Biochemist: The target is riboflavin synthase from Alphaproteobacteria: MFSGIVTNLGKLTFFDKLKKVIAINSNLKNVNLGDSISCNGICLTVSKKENKTLFFNVSEETVSKTNLSKSTINDIINLEKSLKSGDEISGHLVFGHVDGISKVIKINNLGNSYEVLFETTKNISKFLIEKCSICLDGVSLTVNYVKKNNFKISIIPYTWKNTTFQNLKIGSTLNTEVDMLARYVFKALNK

The starting nanobody, numbered sequentially, is: EVQLVESGGGLVQAGGSLRLSCAASGFTGLDYIATWYRQAPGKEREWVAAIFPDGVTDYADSVKGRFTISRDNSKNTVYLQMNSLKPEDTAVYYCNVLDHIGPGRYRVYWGQGTQVTVSS

Predicted structure:
């Protein structure tokens, strides 16, 4: 369980696609074997630790359903440690279960914010409405606009600077998790 | 002080059934969301099922039709009924509660887990 508040940036230093192992180097503190870490919104479990490098086993399903399939060495990764008992959720409910991919189709720098337009798929967009939460590469954000399979977010400079969002380009693909509350509302209305 | 205590785990043969319980104490109301997770050794932690305060439920595809989440508000207890168990259901099962502490505000709690082992 995560809040979608990125606390650290890591770097992908190793990816063995045959053995399904990745390694991420970071300054993330107080990490033990077996801990759950959000890695660009993917809930992964620490299998091995060497100095500042964390190793994770990844499933074939995880690789195929996420932007990890297109990751290369030296890619920057958004990191968040799992919430502990008694922690307050600062963003929204984030499970670390990626539902699919959204692609950047437009970026506008407005000075006091960045406006980003995404294209996604029908299986994601059906859960989106204005003012709902969404998790993009592990970052909790609010949807400002939805039309068909397109949605728009506004990103404050603090979030832009302190996450992988600072490196977004047109065509960038982001791991997308819909809000569990949006799934709940959708299911309740279609009973 | 909020506490979650899982029980009902154990060893069962494939095709059998188990009922997990999560007794929740120290909550001030019934506006919590309850979730079951599971984790096998060396694997990713997997979301299993959720139940909302009004009784709406949701399930992972891997357990849909076999597992049922329910709650008894009079006992402040959440259940996971697991039927038609398979060896791949072998894991530690964790209760997770999202306690509603104000408008749009939740606090997370975890239980310590209960082992489920399904023999073939």
């Amino acid at each position: 369980m995560f809040s979608g508040i990125v606390t650290n940036l890591g770097k992908l230093t190793f990816f063995d696609k045959l053995k399904k192992v990745i390694a991420i180097n970071s300054n993330l503190k107080n990490v033990n074997l077996g801990d759950s870490i959000s890695c660009n919104g993917i809930c992964l479990t620490v299998s091995k630790k060497e100095n500042k490098t964390l190793f994770f086993n990844v499933s074939e399903e995880t690789v195929s359903k996420t932007n990890l399939s297109k990751s290369t060495i030296n890619d920057i990764i958004n990191l968040e440690k799992s919430l502990k008992s008694g922690d307050e959720i600062s963003g929204h409910l984030v499970f670390g279960h990626v539902d699919g991919i959204s692609k950047v189709i437009k970026i506008n720098n407005l000075g006091n914010s960045y406006e980003v337009l995404f294209e996604t798929t029908k299986n994601i967009s059906k859960f989106l409405i204005e003012k709902c939460s969404i998790c993009l590469d592990g970052v909790s954000l609010t949807v400002n606009y939805v039309k068909k399979n397109n949605f728009k977010i506004s990103i404050i400079p603090y979030t832009w600077k302190n996450t992988t969002f600072q490196n977004l380009k047109i065509g960038s693909t982001l791991n997308t998790e819909v809000d569990m509350l949006a799934r709940y509302v959708f299911k309740a209305l279609n009973k | 002080e909020v506490q979650l205590v899982e029980s009902g785990g154990g060893l069962v043969q494939a095709g059998g059934s188990l009922r997990l319980s999560c007794a929740a104490s120290g909550f001030t109301g019934l506006d919590y969301i309850a979730t079951w997770y599971r984790q096998a050794p060396g694997k990713e932690r997997e979301w299993v099922a959720a139940i909302f305060p009004d009784g709406v439920t949701d399930y992972a595809d891997s357990v849909k039709g076999r597992f049922t989440i329910s709650r008894d508000n009079s006992k402040n207890t959440v259940y996971l009924q697991m039927n038609s168990l398979k060896p791949e259901d072998t894991a530690v099962y964790y209760c997770n509660v999202l306690d509603h502490i104000g408008p749009g505000r939740y606090r997370v709690y975890w239980g310590q887990g209960t082992q489920v082992t399904v023999s073939s």

Structural biologist: Every structure and binding effect here is computed rather than measured.

Biochemist: What does Y106W do in the binder's CDR3?

Structural biologist: Tyr106 lies against the target's Ile89, and their backbones hydrogen-bond. The mutation is predicted to be harmless, but no improvement, so the start remains our reference. Tryptophan keeps both interactions, and its larger ring finds no new partner.

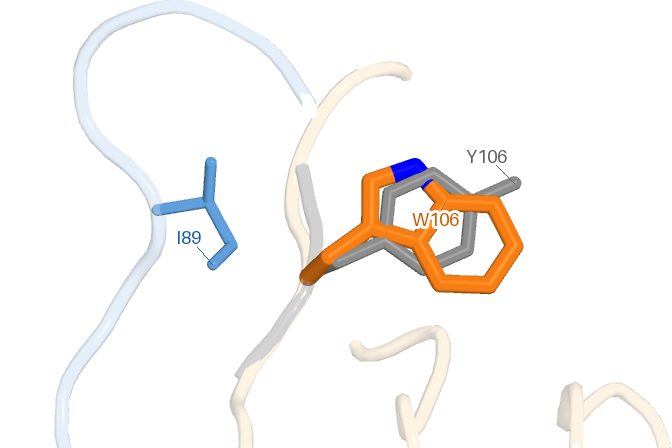
Y106W beside Ile89, with the old side chain gray, the new one orange and target residues blue. The close-ups each come from a single predicted structure, whose polar contacts are dashed; the text counts only contacts that most of the models share.

Biochemist: And L98V, also in CDR3?

Structural biologist: Leu98 rests on the target's Met1 and Leu93. The variant ranks about level with the reference. Valine reaches the same partners, so leucine's extra length seems dispensable.

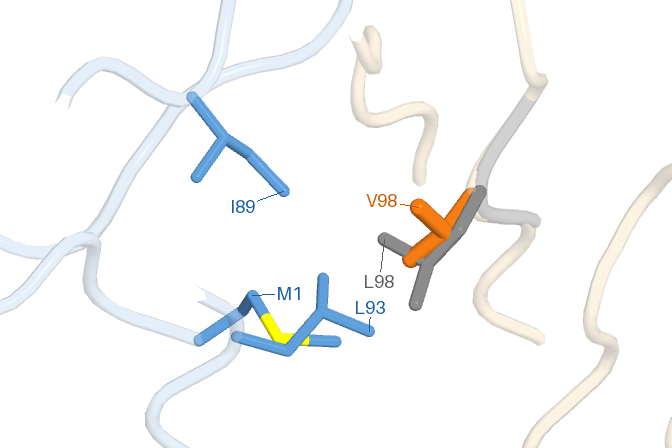
L98V with the target's Met1, Ile89 and Leu93.

Biochemist: What about V108R, further along that loop?

Structural biologist: Val108 nestles against the target's Met1, Leu83 and Asp87, with backbone hydrogen bonds to Gly86 and Asp87. Arginine is expected to hurt badly. No reliable binding pose emerges, perhaps because a long, charged side chain cannot fit this partly hydrophobic spot without disturbing the backbone pairing.

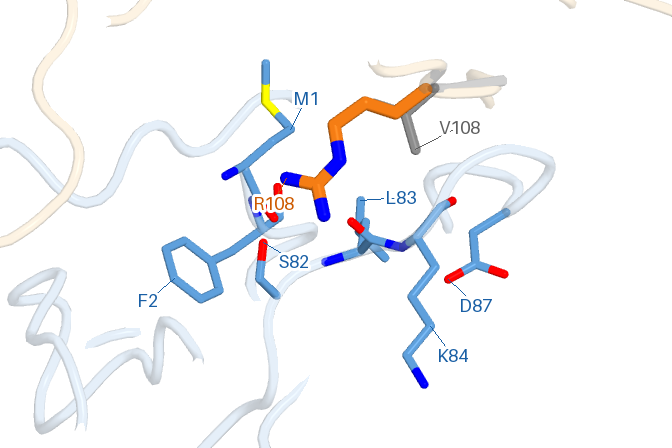
V108R laid onto the earlier design's pose, near the target's Met1, Leu83 and Asp87.

Biochemist: How does L98F fare?

Structural biologist: It replaces the leucine on the target's Met1 and Leu93, and the prediction is essentially a tie. The ring also reaches Ile89 and Phe95, and the binder's Tyr37 now meets Phe95. Yet the added contact brings no advantage, so leucine stays.

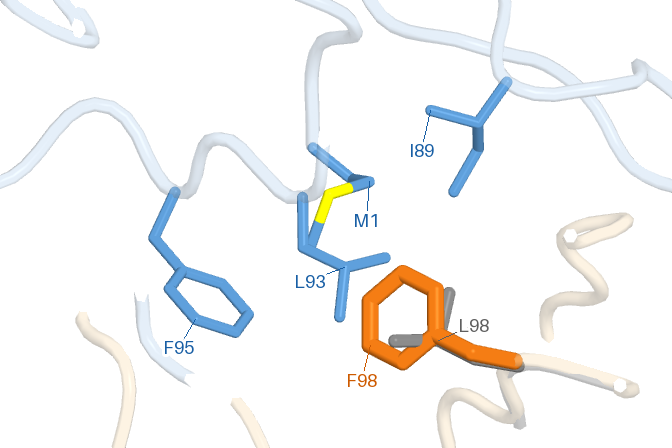
L98F among the target's Met1, Ile89, Leu93 and Phe95.

Biochemist: What happens with D58P in CDR2?

Structural biologist: Asp58 forms a salt bridge with Lys187 on a target helix. Proline ranks far worse, and the complex cannot be modelled with confidence. It removes the charge and constrains the backbone, either of which could be responsible.

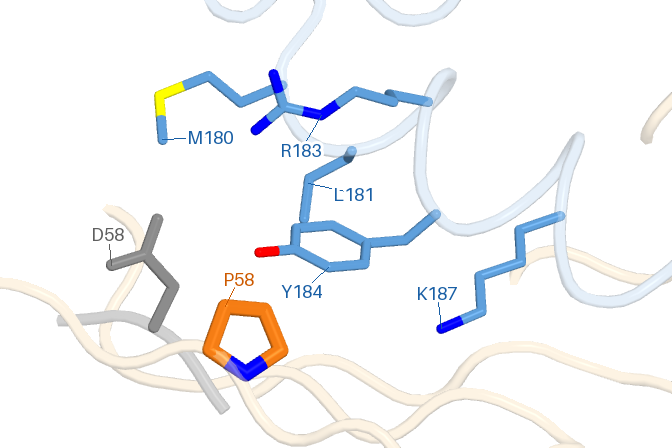
D58P near the target's Arg183, Tyr184 and Lys187.

Biochemist: And V108Q?

Structural biologist: This replaces the valine against the target's Met1, Leu83 and Asp87. It comes out behind in the prediction, though less severely than arginine, and again the pose is uncertain. Together, these rounds suggest that a compact, nonpolar side chain suits the site better than a long, polar one.

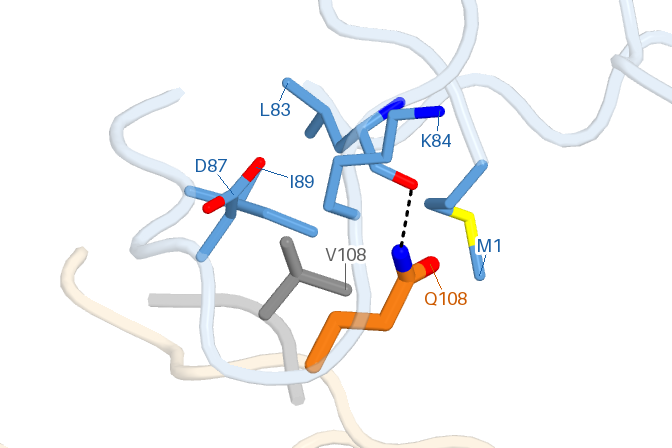
V108Q near the target's Met1, Leu83, Asp87 and Ile89.

Biochemist: What does T57D do in CDR2?

Structural biologist: Thr57 hydrogen-bonds to the target's Lys187 through its backbone. Aspartate is predicted to be helpful, and this design becomes the reference. The backbone bond persists and the carboxylate adds a salt bridge to the same lysine, a plausible source of the gain.

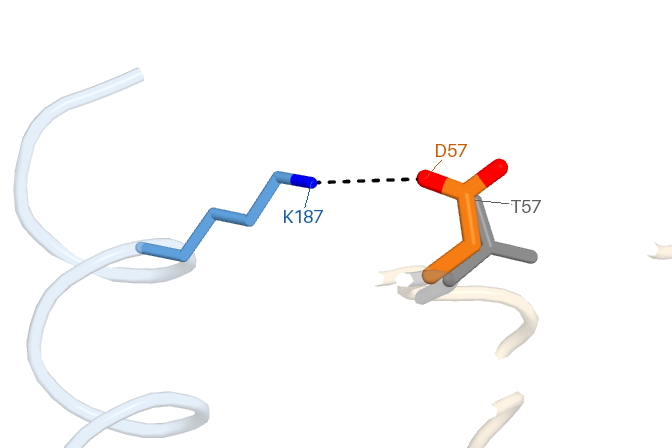
T57D beside the target's Lys187.

Biochemist: What about F52P in the same loop?

Structural biologist: Phe52 lies across the target's Met180, Leu181 and Tyr184. Proline is expected to hurt a great deal, leaving no dependable pose. It probably cannot cover that hydrophobic helix face as the aromatic ring does, and it may distort the loop.

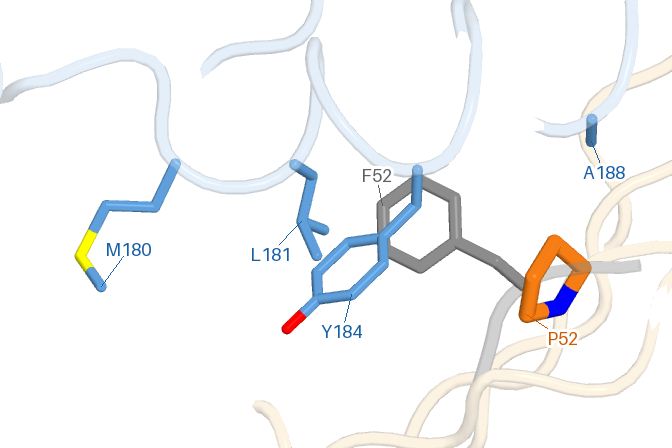
F52P with the target's Met180, Leu181, Tyr184 and Ala188.

Biochemist: How does the pair V56D/H100Q do?

Structural biologist: In CDR2, Val56 leans on the target's Tyr184 and Lys187, while His100 in CDR3 has no consistent partner. The pair comes out far behind in the prediction, without a trustworthy pose. A carboxylate may be poorly suited to valine's nonpolar packing role, but neither mutation is isolated.

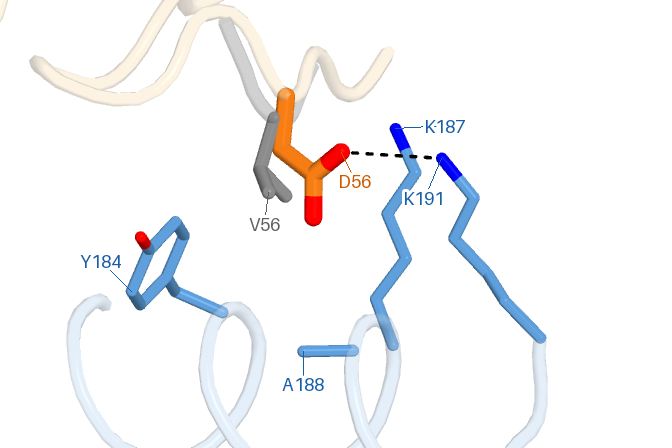
V56D near the target's Tyr184, Lys187, Ala188 and Lys191.

Biochemist: And V56I/D57A?

Structural biologist: These replace the valine against the target's Tyr184 and Lys187, and the aspartate bridging to Lys187. The combination ranks better and is carried forward. Ile56 extends the packing to Ala188, while Ala57 loses the salt bridge but keeps the backbone bond. The binder's Trp110 also picks up the target's Lys84. Better packing may outweigh the lost charge, though neither mutation can take the credit alone.

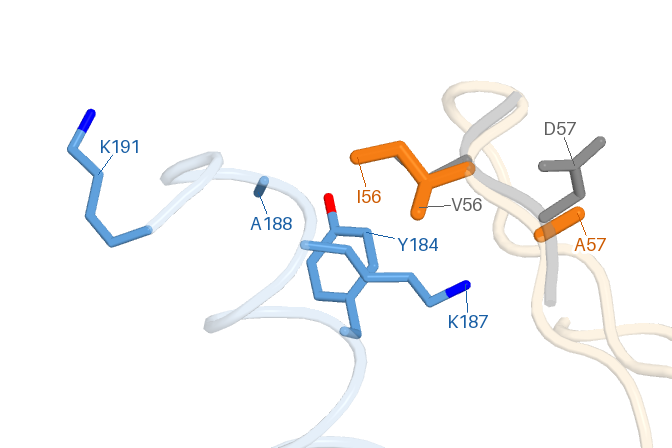
V56I/D57A with the target's Tyr184, Lys187, Ala188 and Lys191.

Biochemist: What does D54F do in CDR2?

Structural biologist: Asp54 touches the target's Tyr184 and hydrogen-bonds to it. Phenylalanine is predicted to be very harmful, and no convincing pose is found. The ring cannot reproduce a carboxylate's hydrogen bonding and may be too bulky here.

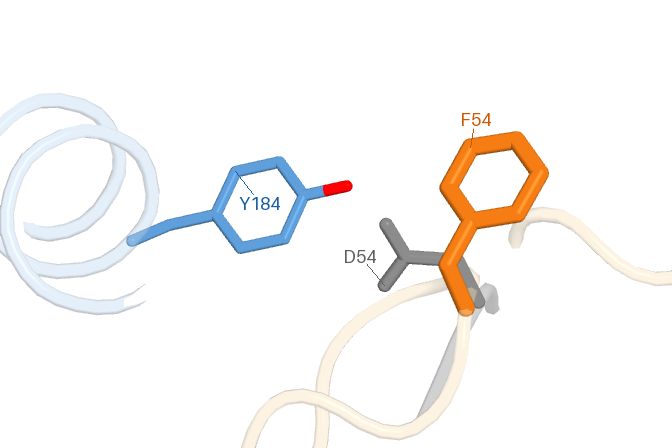
D54F beside the target's Tyr184.

Biochemist: What about R107A/Y109T in CDR3?

Structural biologist: Arg107 forms a salt bridge with the target's Glu88, rests on Gly86 and hydrogen-bonds to its backbone. Tyr109 covers Ser85 and Gly86. The double mutant ranks much worse, with its placement unresolved. Shortening both side chains probably weakens the modelled hold on this target loop, but their shares cannot be separated.

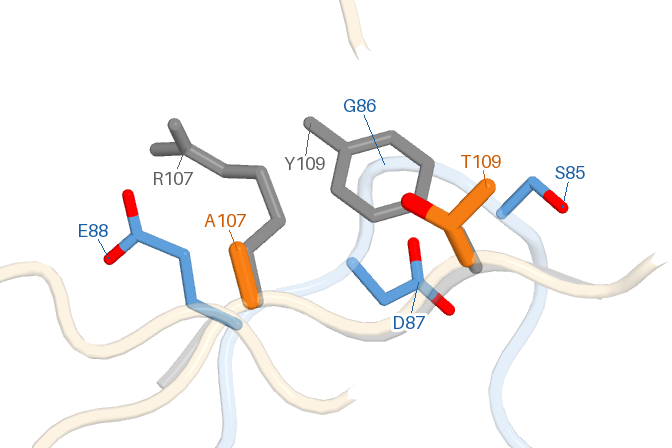
R107A/Y109T along the target's Ser85, Gly86, Asp87 and Glu88.

Biochemist: How does L98N fare?

Structural biologist: The leucine still sits on the target's Met1 and Leu93. Asparagine comes out ahead in the prediction and joins the reference. It keeps both partners, and the backbone of the binder's framework Arg45 gains a hydrogen bond to the target's Thr45. The local contacts don't explain why a polar residue helps where valine and phenylalanine make no difference.

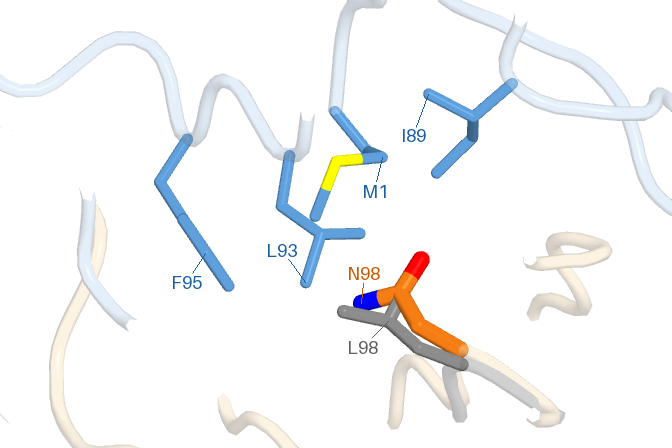
L98N among the target's Met1, Ile89, Leu93 and Phe95.

Biochemist: And R107Y?

Structural biologist: This changes only the arginine that engages the target's Gly86 and Glu88. It is expected to hurt severely, and no credible pose remains. Tyrosine offers bulk but no positive charge. Along with the earlier alanine variant, that suggests arginine's charge and hydrogen bonding matter.

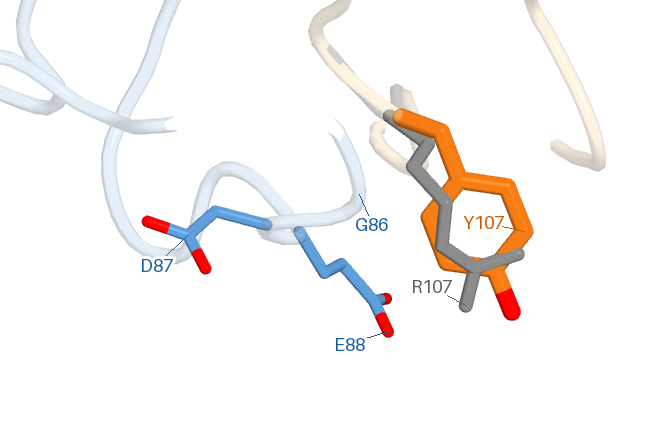
R107Y laid onto the earlier design's pose, near the target's Gly86, Asp87 and Glu88.

Biochemist: What happens with T28E in CDR1?

Structural biologist: Thr28 makes no lasting contact with the target. Glutamate ranks worse. It finds no partner either, and the binder's Trp110 loses touch with the target's Lys84. Any effect seems indirect, and the contacts leave its cause unclear.

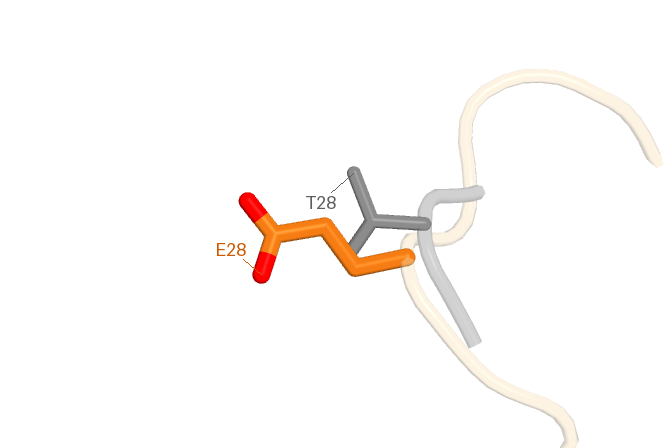
T28E, with no target residue close enough to be drawn.

Biochemist: What about R105Q in CDR3?

Structural biologist: Arg105 forms a salt bridge with the target's Glu88. Glutamine is predicted to be strongly harmful, and it has no stable partner. The binder's Arg107 gains packing against Glu88, and its Val108 trades Ile89 for Asp87. The binder's Thr35 loses its contact with the target's Phe95, and Tyr37 its hydrogen bond to that residue's backbone. The salt bridge probably helps position the wider interface.

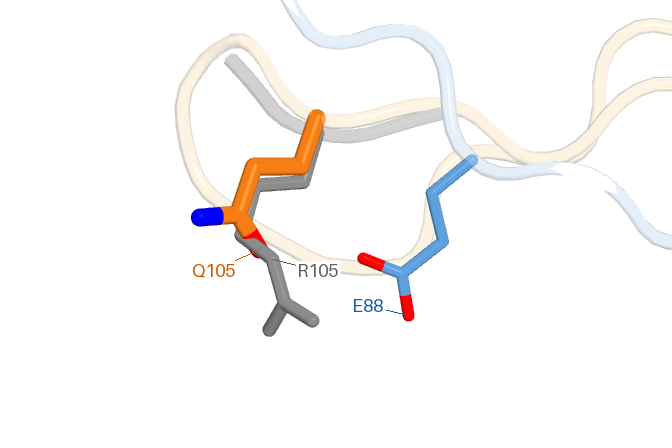
R105Q beside the target's Glu88.

Biochemist: Which design is best overall?

Structural biologist: The one carrying V56I/T57A/L98N relative to the start. It ranks far better than the starting nanobody, with moderate confidence in its predicted interface. Its sequence is: EVQLVESGGGLVQAGGSLRLSCAASGFTGLDYIATWYRQAPGKEREWVAAIFPDGIADYADSVKGRFTISRDNSKNTVYLQMNSLKPEDTAVYYCNVNDHIGPGRYRVYWGQGTQVTVSS

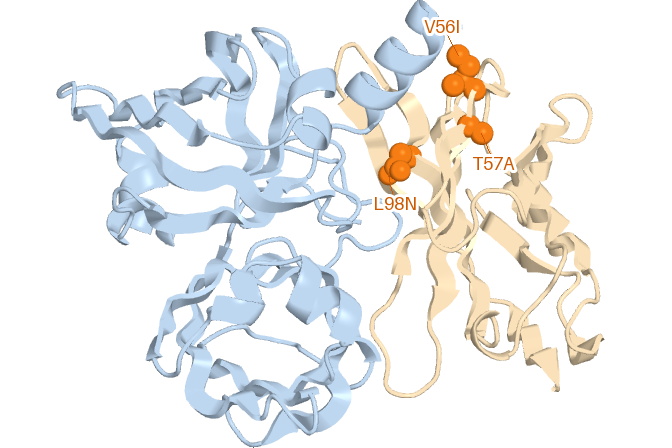
The final complex, with the target pale blue, the binder pale orange and side chains differing from the start as orange spheres.

Biochemist: So what does this target want from a binder?

Structural biologist: The predictions favor CDR3 pairing its backbone with the target loop from Gly86 to Ile89, with arginines at 105 and 107 facing Glu88 and a compact, nonpolar residue at 108. Position 106 accepts tyrosine or tryptophan. At 98, asparagine is preferred, and extra hydrophobic bulk earns nothing.

Against the target helix bearing Tyr184, they favor CDR2 with an aromatic at 52, a hydrogen-bonding aspartate at 54, isoleucine at 56 paired with alanine at 57, and aspartate at 58 facing Arg183 and Lys187. Framework residues Glu44, Trp47 and Trp110 also contribute contacts, though no round tests them.

The predictions argue against proline at 52 or 58, phenylalanine at 54, long polar side chains at 108, losing either arginine, and glutamate at 28, even though that position lies outside the interface.